# Side-chain swaps in a minibinder for a bacterial DUF427 protein

Our target is a bacterial DUF427 domain-containing protein.

Target sequence: MSMRPPAQPPGPGQESVWDYPRPPRLEPFDGTITVELGGTVIASTDRGWRVLETSHPPTYYLPREAFAPGALRDAPGSSWCEWKGQARYYDLVTEARTAPQAAWTYPAPTRGFESIAGAIAVMAGQVDRCTVNGETVEPQPGGFYGGWITSWIVGPFKGVPGSMGW

Starting binder: VKIEFEGDAFDLDDPRDVERFRASVERALREMERNPFTEAFAEQAEFLSMIFDEHLPELGKAFFQKMRSVFRRYPVFPFP

Here is the predicted structure of the unmutated complex.
Amino acid sequence: MSMRPPAQPPGPGQESVWDYPRPPRLEPFDGTITVELGGTVIASTDRGWRVLETSHPPTYYLPREAFAPGALRDAPGSSWCEWKGQARYYDLVTEARTAPQAAWTYPAPTRGFESIAGAIAVMAGQVDRCTVNGETVEPQPGGFYGGWITSWIVGPFKGVPGSMGW
Amino acid sequence: VKIEFEGDAFDLDDPRDVERFRASVERALREMERNPFTEAFAEQAEFLSMIFDEHLPELGKAFFQKMRSVFRRYPVFPFP
């Protein structure tokens, strides 16, 4: 209650994160998604997904096969989401650079999210560059959430100080 | 342990986040009392049961008592 800041109205072709649902919705995404680390593209796909949740920019999931061989290394740690289940983490690895715990997956998501079982999401702020349809994304603020901000996504975005409960 | 609930992230090893989580759970339970038979409620109840059983057993006792009270008012499935 009273947790909603004044939302910016979306312009033509834009989406407001405040129009996204809670509980979150999973949808296929057929735009091009890339991830770059160590001066190379380590993942690319045009057959991914995005998860939409109130106040969050979309979180993009890529099929595991979109990642270059050897780019994903098991990392310690887990977390739990009420909708997606238990997360497992990966380091992202290239010859030039390793990004610790920069990616995650939900191997056994709950009902409604089965399509992303084993798919990989990336913290954009922990790698060199992520793109959607060629546009470099900005990471969701605060460093705790994995949403990707692009020019057609309108906030304000959860992650800034004082945004708990958004 | 780290969790996401109601769109927020919590670190349950931090007592301040445990308190914030407790408050978030209480808000969700009030909403469930008004509308207890949604698919969202069932998913949340399973999640909370797991979290409380494994990580917050003292809060879990209160949570399970509250869930039984809510479901007693409606024709509902039994809980363990």

Every structure and binding outcome here comes from computed predictions, and none is measured.

Variant 1. We begin by swapping binder glycine 7 to asparagine, in a loop where the glycine backbone hydrogen-bonds to target His56 and Lys158. Taken alone, this variant may well bind far less tightly than the starting binder, which remains our working design. No reliable pose emerges, so we cannot say whether the new side chain disturbs the loop or its surroundings.

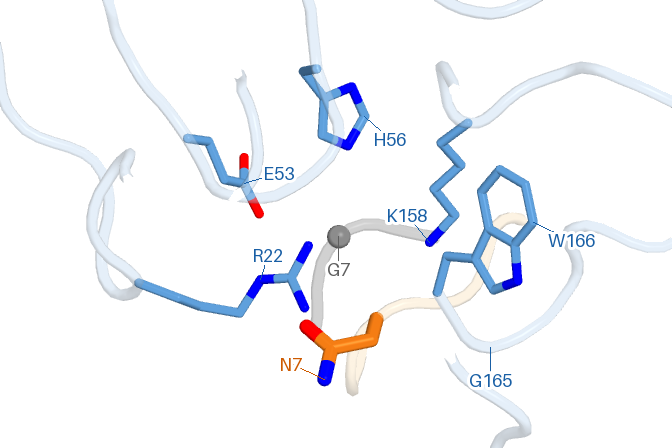
Binder glycine 7 to asparagine, with the old residue gray, the new one orange, and target residues, including His56 and Lys158, blue. Dashes in these pictures mark polar contacts in a single prediction; a bond that most other predictions lack is treated as absent in the text.

Variant 2. Next is alanine 9 to valine, on the binder's second strand. The alanine rests against target Tyr145 and hydrogen-bonds to it through its backbone. This variant is predicted to bind much more weakly than the working design, and we drop it. Its placement is uncertain, but a branched side chain may be too bulky so near the ring.

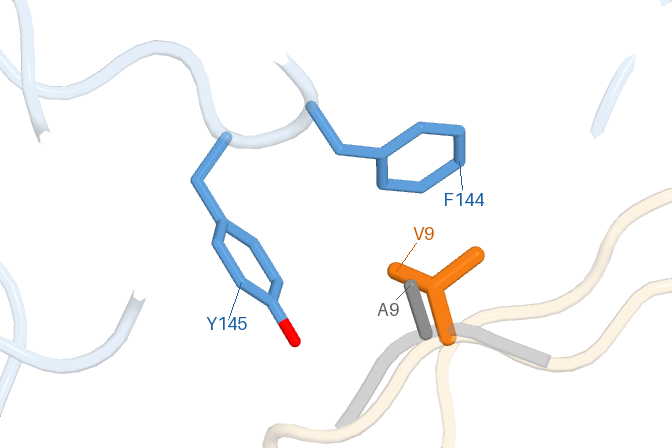
Binder alanine 9 to valine, beside target Phe144 and Tyr145.

Variant 3. We pair glycine 7 to tyrosine with methionine 50 to phenylalanine. The glycine bonds to target His56 and Lys158, while the methionine, on the binder's second helix, lies against target Trp80. The predicted effect on binding is a large reduction, so neither stays. There is no convincing complex to inspect, and either new ring could be crowding the interface.

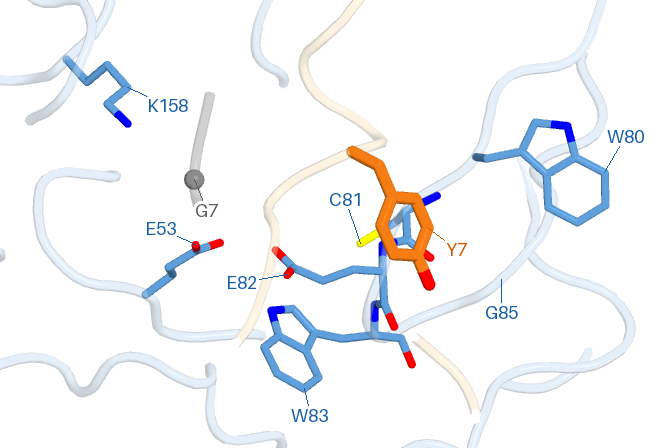
Binder glycine 7 to tyrosine, laid onto the earlier design's pose, with target residues including Glu53, Glu82 and Lys158.

Variant 4. Now we swap lysine 2 to threonine, phenylalanine 5 to threonine and isoleucine 51 to valine. Binder Lys2 touches target Ser79 and pairs backbones with target Trp80, binder Phe5 leans on target Glu82, and binder Ile51 has no regular partner. Together they produce far looser predicted binding than the working design, and we discard them. No dependable pose forms. All three side chains shrink, perhaps removing support from the binder's first strand.

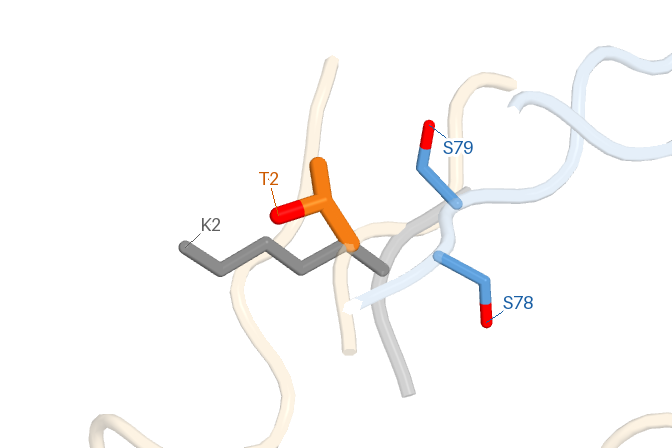
Binder lysine 2 to threonine, near target Ser78 and Ser79.

Variant 5. We swap glutamate 43 to methionine, where the binder's second helix presses on target Trp83. With methionine in place, the binder is predicted to outperform the working design, and it takes over that role. The partner is still Trp83. A flexible, nonpolar side chain probably suits the indole ring better than a carboxylate, which is costly to shield from water.

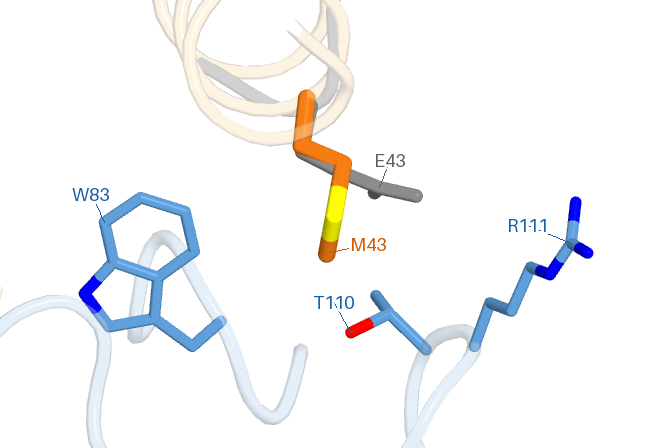
Binder glutamate 43 to methionine, with target Trp83, Thr110 and Arg111.

Variant 6. We return to glycine 7 to asparagine, at the backbone contact with target His56 and Lys158, now in a binder carrying Met43. With this swap applied, modelled binding is sharply reduced, and the working design keeps its glycine. Again there is no trustworthy pose, so Met43 is evidently not enough to accommodate the asparagine.

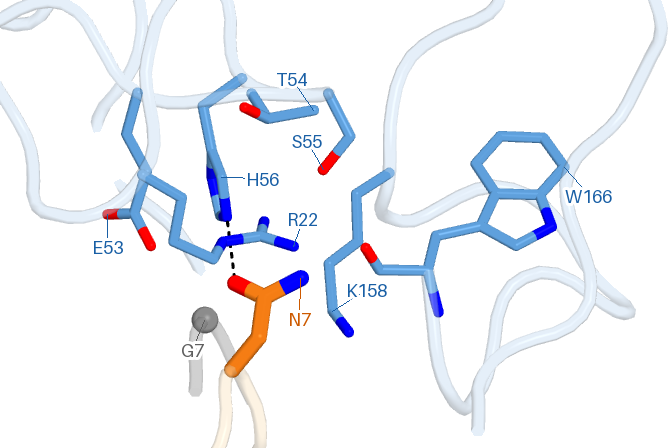
Binder glycine 7 to asparagine, among target residues including Arg22, Ser55, His56 and Lys158.

Variant 7. Tyrosine 74 to histidine changes a residue on the binder's fourth helix that has no lasting contact with the target. On prediction, this variant may well bind about as tightly as the working design, so we keep the tyrosine. The histidine also stays clear of the target, which likely explains the indifference.

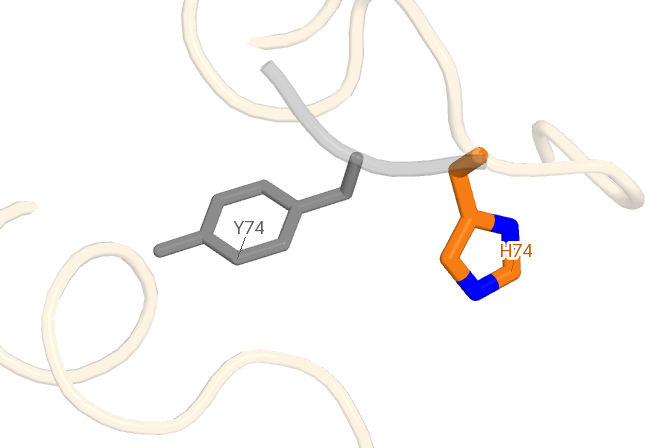
Binder tyrosine 74 to histidine, with the old binder laid onto the new pose and no target residue close enough to draw.

Variant 8. Asparagine 35 to glycine falls in the loop before the binder's second helix, again without a steady target partner. This variant is predicted to bind more tightly, and it becomes the working design. The glycine finds no partner either, although binder Lys2 regains its packing against target Ser79. Glycine's backbone freedom might help the helix settle, but the contacts offer little explanation.

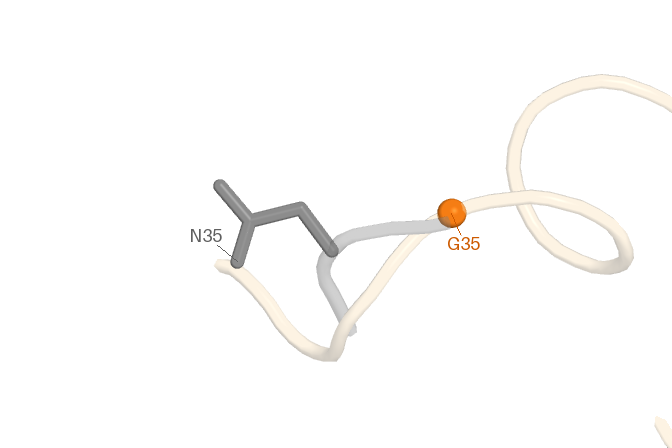
Binder asparagine 35 to glycine, with no target residue close enough to draw.

Variant 9. We combine glycine 7 to asparagine, arginine 16 to alanine and proline 75 to glycine. Of the old residues, only Gly7 consistently meets the target, at His56 and Lys158. The predicted effect is an improvement over the working design, and all three go forward. Binder Asn7 hydrogen-bonds to target Arg22, Ser55, His56 and the Trp166 backbone, nestles against Arg22 and Trp166, and keeps the backbone bond to Lys158. Binder Ile3 picks up packing on target Trp80, while binder Lys2, Glu4 and Asp8 lose theirs on target Ser79, Cys81 and Met164, respectively. An amide both donates and accepts hydrogen bonds, which suits this polar pocket. Yet the same swap fares badly in variants 1 and 6, so it seems to depend on Gly35, Ala16 or Gly75, none of which holds the target directly. We cannot credit any single swap.

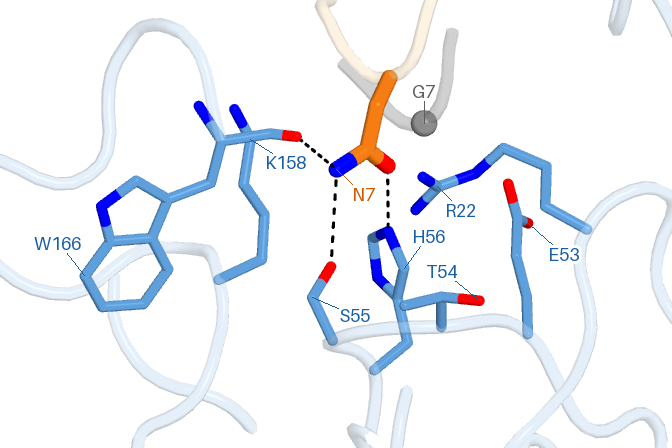
Binder glycine 7 to asparagine, with target residues including Arg22, Ser55, His56 and Trp166.

Variant 10. Phenylalanine 41 to proline sits in the binder's second helix and replaces a residue with no stable target contact. Compared with the working design, it produces much looser predicted binding, and we leave it behind. The complex is not reliably placed. Proline lacks the backbone hydrogen a helix uses, so it may distort the stretch facing target Trp83.

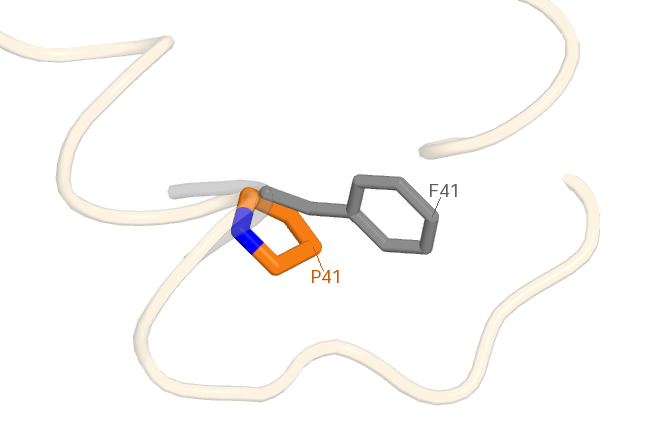
Binder phenylalanine 41 to proline, with no target residue near enough to show.

Variant 11. Next door, we swap alanine 40 to phenylalanine, where the binder's methyl group tucks against target Pro23 and Trp83. With phenylalanine in place, the binder is expected to fall far short of the working design, so alanine stays. No credible pose appears, plausibly because a space that fits a methyl cannot take a ring.

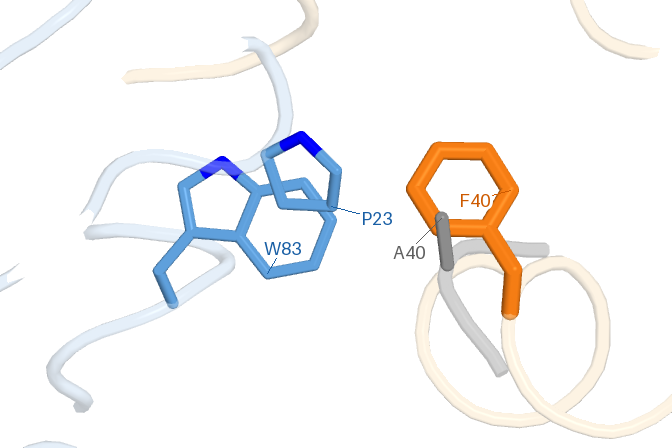
Binder alanine 40 to phenylalanine, beside target Pro23 and Trp83.

Variant 12. On the same helix, alanine 45 to leucine alters a residue that does not regularly touch the target. With leucine applied, predicted binding is greatly reduced, and we set it aside. We have no firm pose and no lost side-chain contact to blame. The extra bulk might upset the binder's own packing.

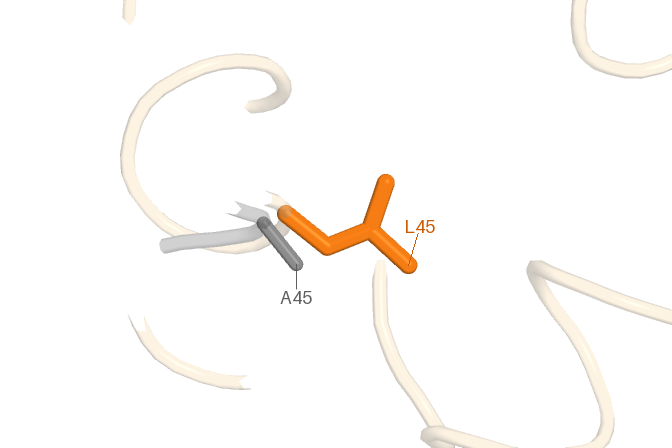
Binder alanine 45 to leucine, with no target residue near enough to show.

Variant 13. We swap asparagine 7 to tyrosine, alanine 40 to valine and methionine 43 to isoleucine. The asparagine fills the pocket around target Arg22, His56 and Trp166, the alanine meets target Pro23 and Trp83, and the methionine also covers Trp83. This variant may well bind far less tightly than the working design, which stands. The prediction settles on no clear pose. Crowding at 7 or 40 would echo earlier variants, and valine and isoleucine are less comfortable in helices, but we cannot separate these causes.

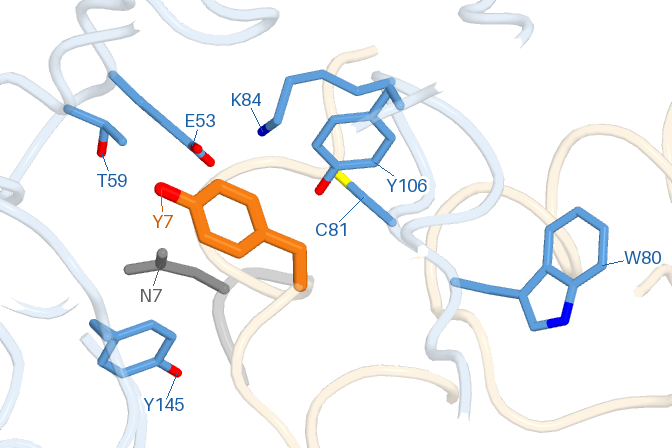
Binder asparagine 7 to tyrosine, laid onto the earlier design's pose, with target residues including Glu53, Trp80 and Tyr145.

Variant 14. We pair glutamate 33 to arginine with methionine 50 to isoleucine. The glutamate, on the binder's first helix, has no steady target partner, and the methionine lies on target Trp80. This variant is predicted to bind more tightly and becomes the working design. Binder Arg33 stays off the target, Ile50 keeps the Trp80 contact, and Asp8 gains a hydrogen bond to the backbone of target Gly165. The stiffer isoleucine may sit better on the ring, or the charge reversal may help indirectly.

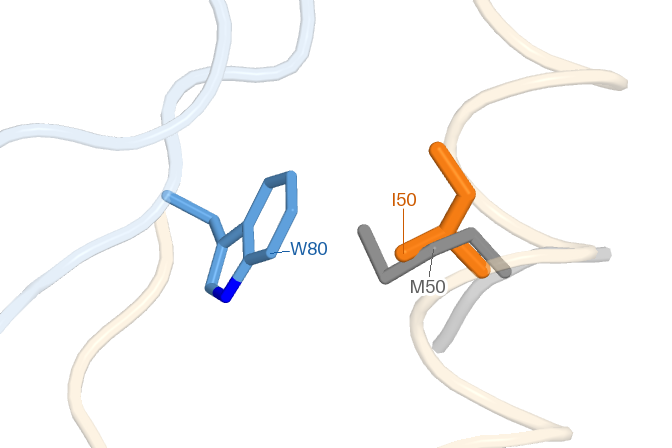
Binder methionine 50 to isoleucine, against target Trp80.

Variant 15. We swap glutamate 4 to lysine, asparagine 7 to serine and glutamate 54 to glutamine. Binder Glu4 pairs backbones with target Trp80 and Glu82 and touches Cys81 and Phe144. Binder Asn7 occupies its polar pocket, and Glu54 only grazes target Trp80. The computed effect is a large reduction in binding, so none is kept. Binder Lys4 retains the pairing and forms a salt bridge with target Glu53, but loses Phe144 and approaches the like-charged target Lys84. Binder Ser7 still bonds to target Arg22, His56 and Lys158 but misses Ser55 and Trp166, while Gln54 still just brushes Trp80. Binder Ala9 regains target Tyr145, and binder Glu46 loses its salt bridge to target Arg111. Those losses and the repulsion plausibly outweigh the gains.

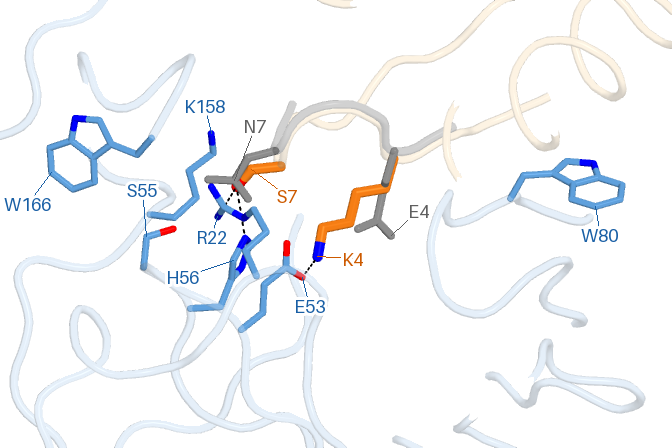
Binder asparagine 7 to serine and glutamate 4 to lysine, with target residues including Arg22, Glu53, His56 and Trp80.

The best design overall is variant 14, carrying Asn7, Ala16, Arg33, Gly35, Met43, Ile50 and Gly75. It has a confidently modelled interface and is predicted to bind far better than the start.

Final binder: VKIEFENDAFDLDDPADVERFRASVERALREMRRGPFTEAFAMQAEFLSIIFDEHLPELGKAFFQKMRSVFRRYGVFPFP

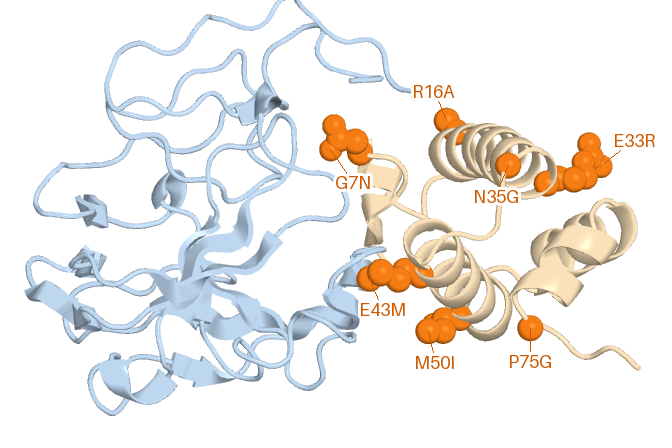
The final complex, with the target pale blue, the binder pale orange and side chains that differ from the start as orange spheres.

So what does this target want? The predictions favor a binder strand whose residues 2 and 4 pair backbones with target Trp80 and Glu82. Beside it, they favor a helix that covers the target's tryptophans with nonpolar side chains: Ala40 and Met43 on Trp83, and Phe47, Ile50 and Ile51 on Trp80. Polar contacts complete the modelled interface, with binder Gln44 bonding to target Glu82, binder Asp8 pairing with target Lys158, and binder Glu39 and Glu46 meeting target Arg111. Asparagine at binder position 7 fits the pocket at target Arg22, Ser55, His56 and Trp166, but only in a suitable surrounding sequence.

The predictions also favor keeping alanine at binder positions 9, 40 and 45 and avoiding proline at 41. Tyrosine or serine at 7 and lysine at 4 are suspect too, though we see them only alongside other swaps.